# Nanobody mutations against a YoeB family toxin

The target is a type II toxin-antitoxin system YoeB family toxin from Herbaspirillum.

Target sequence: MKLLLTPGAAEDLDFWQATDRPFAEKICRILRKLKHGQPLPGHQITQLPLNLHGLNAVRVSAEHRIVFERLRDDIIVHQCRFHI

Starting nanobody binder, numbered sequentially: QVQLVESGGGLVQAGGSLRLSCAASGRTDNVIEMGWFRQAPGKEREFVAAIWLSDGDTYYADSVKGRFTISRDNAKNTVYLQMNSLKPEDTAVYYCAAYEYSFENGVLGDYTYWGQGTQVTVSS

Here is the predicted structure of the unmutated complex.
């Protein structure tokens, strides 16, 4: 199983690496737990409204979400900055 | 660029305890998580426990929850695995692993540094 970032998600993570490294590492930890099927205590996961291809959001903070989907055995991360 | 040295393995009776150590050296400033894996003969390597080095957040495989405790000493760049209430099914080679913060070609990295392993044998 792989966890893959779209170009948009990679840009979001690059933004965090440049401006708030601890927040970038927090996102990385969440992504690693998702990849390894581990619980995410303190981070609400919701299925996004309107059935957006099975997209899900992990709450990172009031302002920011990780948007991802599962595709076969892989996880595709679409966004890790702002919310939908 | 990161070297991991395990110690503390050995032979122990069921119900006993062991404490494994893993010392990290080299360029460790980008290592953000360390963990323990184990491999029994004829089985695939399996996850045991991991610890996030900045805040000490931990997670465990279900098979070891309540019996094993991972901990860290950042001053020594060392993690420990305290193994209590050992069972014969815990017999395996235990590997230390380290994860660097990395995304290559849009792929989340995995553990890139591994120790040589230390044998734990639990007799009945």
């Amino acid at each position: 199983m792989k966890l893959l970032l779209t170009p948009g998600a990679a840009e979001d993570l690059d933004f965090w690496q440049a401006t708030d490294r601890p927040f970038a590492e927090k996102i990385c930890r969440i992504l690693r737990k998702l990849k390894h099927g581990q619980p995410l205590p303190g981070h609400q996961i919701t299925q996004l409204p309107l059935n957006l291809h099975g997209l899900n959001a992990v709450r990172v903070s009031a302002e920011h979400r990780i948007v991802f989907e599962r595709l076969r055995d892989d996880i595709i991360v679409h966004q890790c900055r702002f919310h939908i | 660029q990161v070297q991991l040295v395990e110690s503390g393995g050995g032979l122990v009776q069921a119900g006993g305890s062991l404490r494994l150590s893993c010392a990290a050296s080299g360029r460790t400033d980008n290592v953000i998580e360390m963990g323990w894996f184990r491999q029994a003969p004829g089985k695939e390597r399996e996850f045991v426990a991991a610890i996030w080095l900045s805040d000490g957040d931990t997670y465990y495989a279900d098979s070891v929850k309540g019996r094993f405790t991972i901990s860290r000493d950042n001053a020594k760049n060392t993690v420990y695995l305290q193994m209590n209430s050992l069972k014969p099914e815990d017999t395996a080679v235990y590997y230390c692993a380290a994860y660097e913060y990395s995304f290559e070609n849009g792929v989340l990295g995995d553990y890139t540094y591994w120790g040589q392993g230390t044998q734990v044998t639990v007799s009945s």

All structures here are computer models, and their effects on binding are predicted rather than measured.

## Trial 1: Y99E/D110N

Q: How does Y99E/D110N, in the binder's CDR3 loop, affect binding?

A: Predicted affinity decreases. Originally, Y99 rests against target C28 and R32, and D110 forms a salt bridge with target K35. The mutant has no reliable modelled pose, so the loss of either the ring or the aspartate's charge could be responsible.

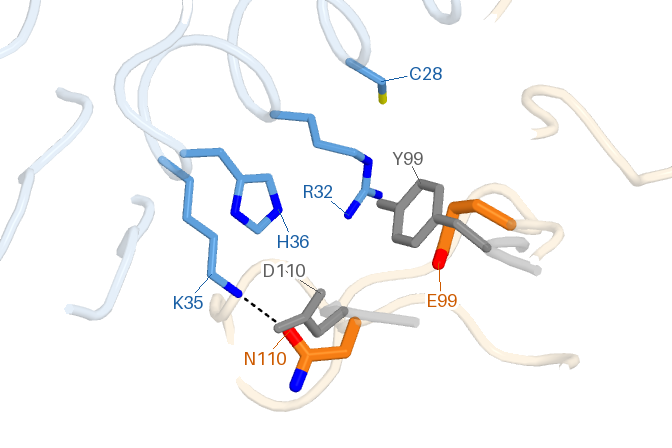
Y99E/D110N near target C28, R32, K35 and H36, with old side chains gray, new ones orange and target residues blue. The close-ups each come from a single predicted structure, whose polar contacts are dashed; only those that persist from model to model count as bonds in the text.

## Trial 2: D57I

Q: What does D57I do in CDR2?

A: It is predicted to weaken binding. D57 forms salt bridges with target R29 and K33, which uncharged isoleucine cannot make. That may matter in this background, but the mutant's placement is too uncertain to tell.

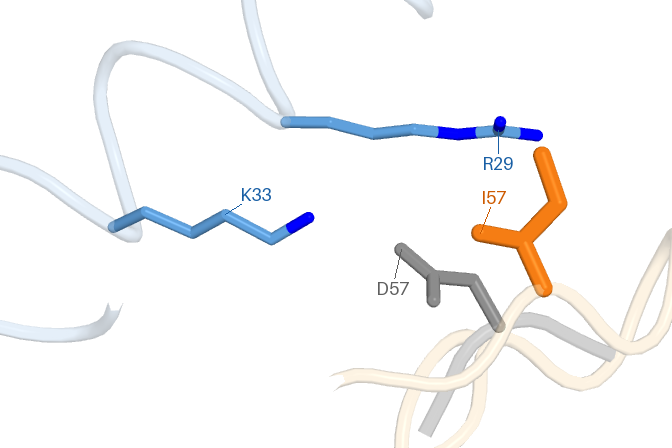
D57I beside target R29 and K33.

## Trial 3: Y111F

Q: What follows from Y111F in CDR3?

A: Predicted affinity is essentially unchanged. Tyrosine only grazes target R32, and phenylalanine grazes R32 and H36, so the hydroxyl seems dispensable here. The starting design remains the running best.

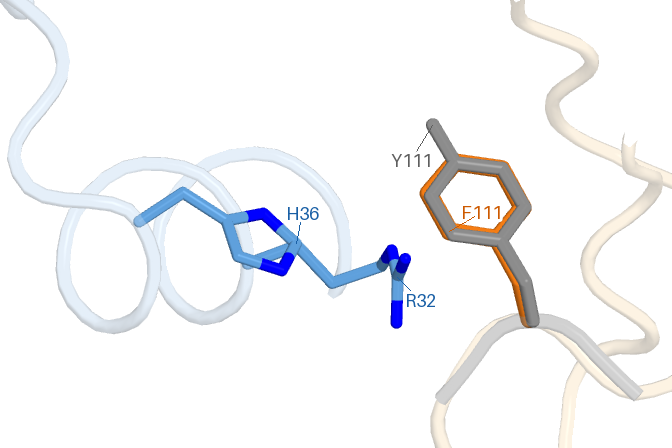
Y111F with target R32 and H36.

## Trial 4: Y99F

Q: How does removing a hydroxyl with Y99F play out?

A: The mutant is expected to be a much stronger binder and becomes the running best. Both rings lie against target C28 and R32, while binder Y101 loses its hydrogen bond to target Q17. A less polar ring may suit this patch of helix, though the contacts do not explain so large a gain.

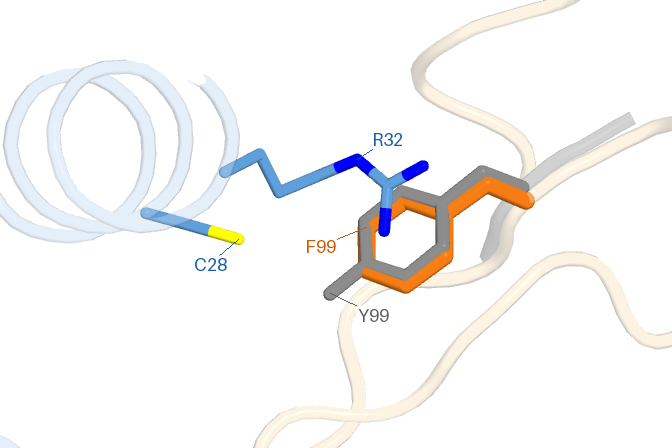
Y99F next to target C28 and R32.

## Trial 5: Y101V

Q: With Y99F carried forward, what does Y101V in CDR3 do?

A: Predicted affinity decreases. Tyrosine spans target Q17, A24, E25 and C28, whereas the smaller valine reaches only C28. Binder F99 and F103 also lose contact with target C28, suggesting that the large ring supports its neighbours in this arrangement.

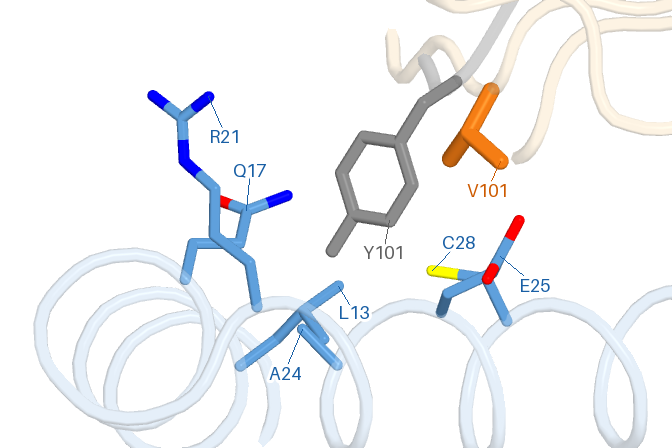
Y101V among target L13, Q17, R21, A24, E25 and C28.

## Trial 6: I32L/D57I/F103L

Q: How does I32L/D57I/F103L, spanning all three CDRs, compare?

A: It is expected to be a weaker binder. Binder L32 settles against target R21 and E25, where isoleucine only brushed E25 and C28. I57 touches target R29 but gives up the salt bridges. L103 keeps target L5 and adds A10, but loses phenylalanine's contacts with L13, C28 and L31. The losses may outweigh the gains, but no single mutation can be blamed.

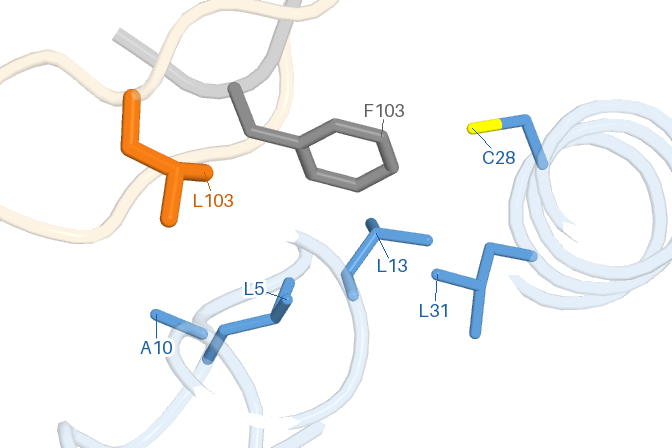
F103L with target L5, A10, L13, C28 and L31.

## Trial 7: N30S/I32L

Q: What is the effect of N30S/I32L in CDR1?

A: Predicted affinity increases, making this the running best. N30 only skims target R21, and S30 has no lasting contact. Binder L32 now rests on target E25, perhaps because leucine's branching fits better than isoleucine's. However, binder W52 loses target E25 and D110 loses its salt bridge to target K35, so the contacts offer no full explanation, and the credit belongs to the pair.

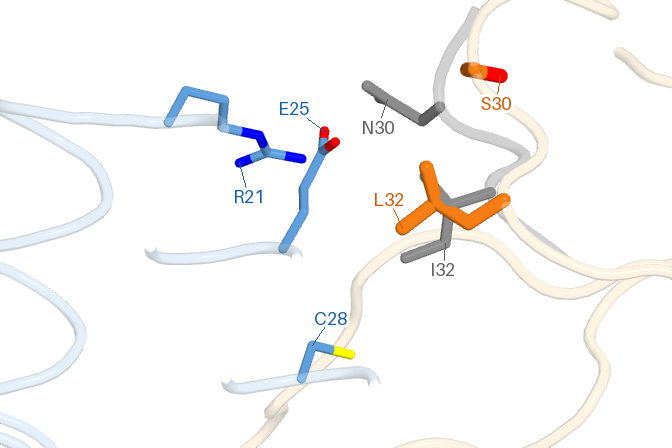
N30S/I32L near target R21, E25 and C28.

## Trial 8: Y101D

Q: Now that Y99F/N30S/I32L is in place, how does Y101D fare?

A: It is predicted to weaken binding greatly. Tyrosine covers target Q17, A24, E25 and C28, and the aspartate variant finds no dependable pose. A short, negatively charged side chain plausibly fits poorly beside a partly nonpolar surface and the acidic E25.

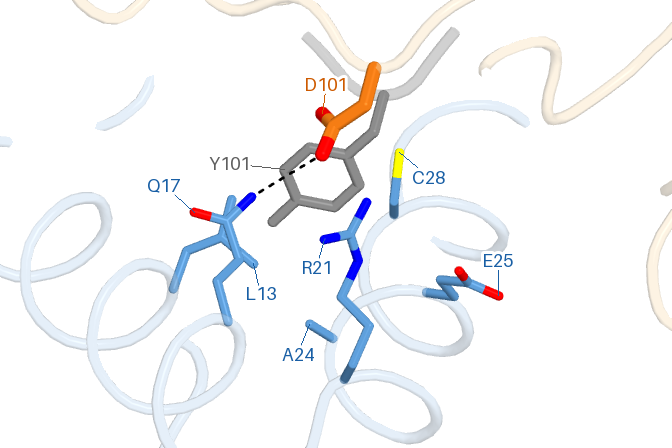
Y101D with target L13, Q17, R21, A24, E25 and C28.

## Trial 9: Y101V/F103L/Y111F

Q: What happens when Y101V/F103L/Y111F is introduced into CDR3?

A: Predicted affinity decreases sharply. Of the contacts their rings made, V101 retains only target C28 and L103 only target L5. F111 lies against target R32 but cannot make the hydrogen bond that Y111 forms in the running best. Thinner packing and that missing bond may both contribute.

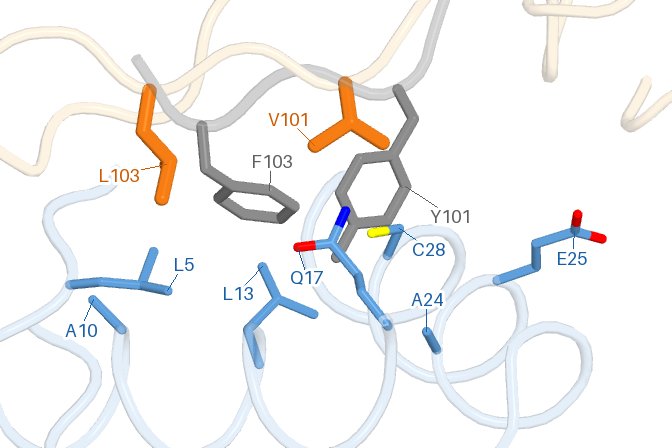
Y101V/F103L among target L5, A10, L13, Q17, A24, E25 and C28.

## Trial 10: Y59T/V107M/Y111W

Q: How does Y59T/V107M/Y111W, across CDR2 and CDR3, change binding?

A: The result is expected to be a far weaker binder. Y59 hydrogen-bonds to target H36 and leans on H36 and Q38, while the short threonine only skirts R32, K33 and Q38. M107 adds target K2 to valine's contact with L4. W111 exchanges the hydrogen bond to target R32 for packing against R32 and H36. The added bulk apparently does not make up for what the tyrosines supplied.

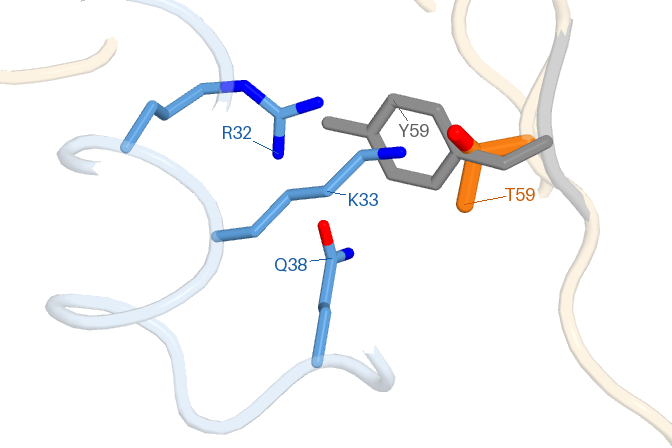
Y59T near target R32, K33 and Q38, with the old binder laid onto the new pose.

## Trial 11: Y59L/F99I/D110T

Q: What about Y59L/F99I/D110T?

A: Predicted affinity decreases steeply, and no trustworthy pose emerges. The mutations remove the Y59 ring from target H36 and Q38, the F99 ring from target C28 and R32, and the D110 charge lying loosely near target R32 and K35. Aliphatic side chains may be poor substitutes for these rings, though the effects cannot be separated.

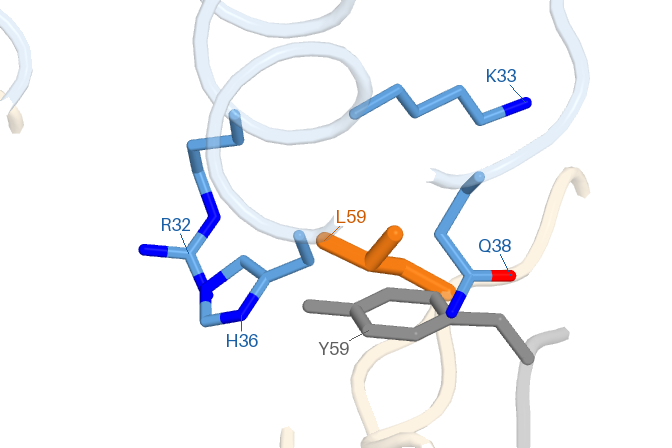
Y59L with target R32, K33, H36 and Q38.

## Trial 12: Y101V

Q: How does Y101V behave with N30S/I32L present?

A: It is predicted to weaken binding substantially. Valine again keeps target C28 and loses Q17, A24 and E25. Binder F99 parts from target C28, and F103 from target C28 and L31, so shrinking this residue alone seems to loosen the surrounding hydrophobic cluster.

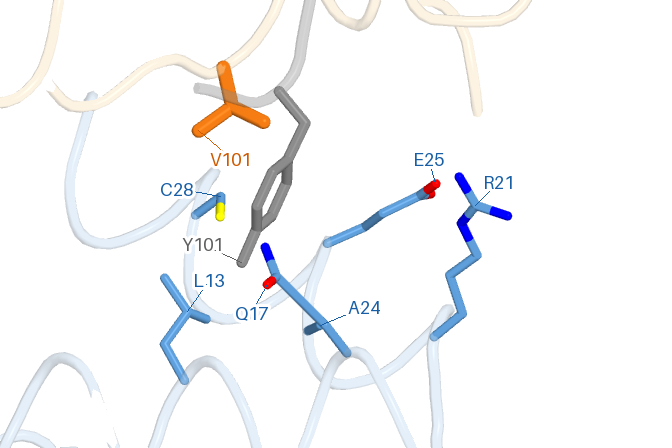
Y101V beside target L13, Q17, R21, A24, E25 and C28.

## Trial 13: D57I/Y101V/F103L

Q: What does the combination D57I/Y101V/F103L do?

A: Predicted affinity increases, and this becomes the running best. I57 trades salt bridges with target R29 and K33 for packing on R29. V101 now sits against target L13 and Q17, away from C28, and L103 keeps only target L5. Meanwhile, binder D29 gains a backbone hydrogen bond to target R21, binder L32 reaches that same arginine, and W52 regains target E25.

The binder appears to reseat itself so that smaller side chains fit. D57I and Y101V each lower predicted affinity when tried alone, so the benefit probably depends on the combination and its background.

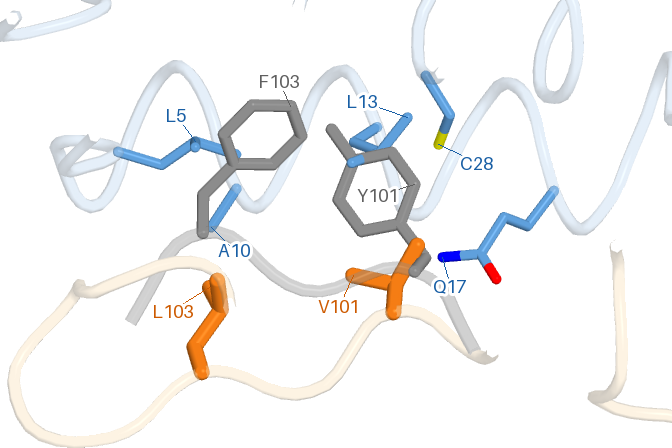
Y101V/F103L near target L5, A10, L13, Q17 and C28, with the old binder laid onto the new pose.

## Trial 14: S30D

Q: Carrying D57I/Y101V/F103L forward, what does S30D in CDR1 do?

A: Predicted affinity stays about level, so serine is kept. Serine lightly touches target R21, and aspartate forms a salt bridge with it. The cost of pulling both charges from water may cancel their attraction.

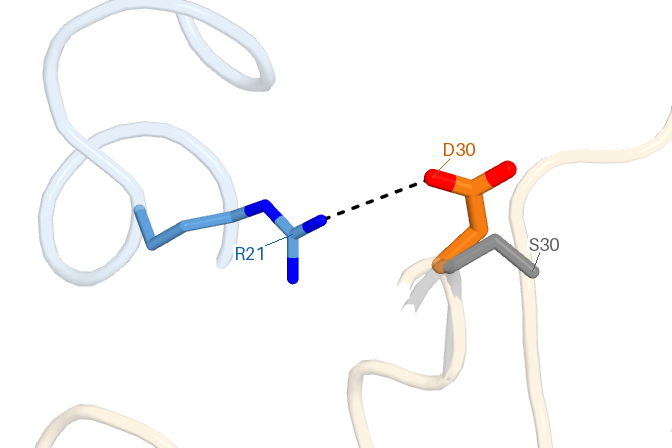
S30D next to target R21.

## Trial 15: L53K

Q: How does L53K in CDR2 affect the design?

A: It is expected to be a much weaker binder. Lysine, like leucine, only brushes target E25 and makes no salt bridge, while binder Y59 loses contact with target R29. Extra positive charge may be unwelcome near this arginine-rich helix, but the contacts leave the size of the drop unexplained.

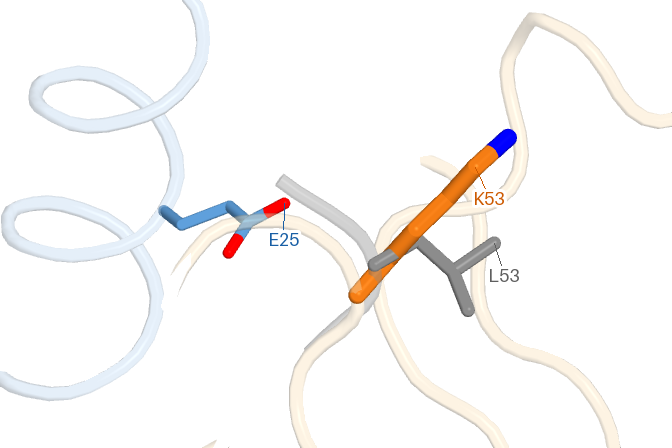
L53K near target E25.

## Trial 16: V107Y

Q: What is the outcome of V107Y in CDR3?

A: Predicted binding hardly changes, so valine stays. Both residues lie against K2 and L4 on the target's strand, and tyrosine also reaches and hydrogen-bonds to target D74. Binder L103 loses target L5, which may offset that gain.

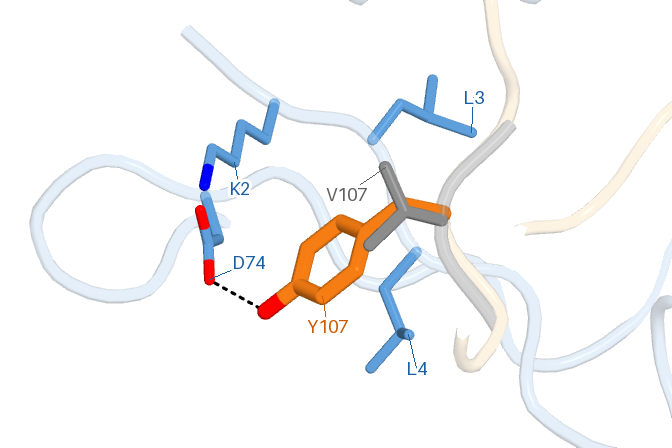
V107Y with target K2, L3, L4 and D74.

## What this target wants

The overall best comes from trial 13 and carries N30S/I32L/D57I/Y99F/Y101V/F103L. It has a confidently modelled interface and is expected to be a much stronger binder than the starting design.

Final sequence: QVQLVESGGGLVQAGGSLRLSCAASGRTDSVLEMGWFRQAPGKEREFVAAIWLSDGITYYADSVKGRFTISRDNAKNTVYLQMNSLKPEDTAVYYCAAFEVSLENGVLGDYTYWGQGTQVTVSS

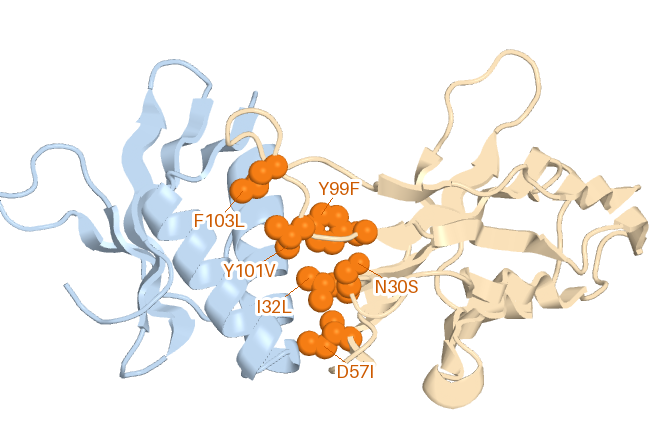
The final complex, with the target pale blue, the binder pale orange and side chains that differ from the start as orange spheres.

The predictions favor a binder that grips both a strand and a helical face. Binder G106 and L108 make backbone hydrogen bonds with target L5 and L3, while W52 lies across target E25, C28, R29 and R32. Acidic binder residues meet the target's positive charges: E33 with R32, D55 with R29 and D110 with K35. Of these positions, only 110 is varied, and never alone.

The clearest preference is phenylalanine at binder position 99, against target C28. The predictions also favor binder S30 with L32, and the smaller hydrophobic V101 and L103 when accompanied by I57. Tyrosines at 59 and 111, which meet target R29 and R32 respectively, are worth keeping, although the evidence comes from combined mutations and Y111F is neutral in the starting design. Position 107 accepts valine or tyrosine.

The predictions argue against lysine at 53, aspartate at 101, D57I or Y101V alone, and combinations that remove the rings at 59 or 99. An added salt bridge or hydrogen bond is not enough by itself to raise predicted affinity.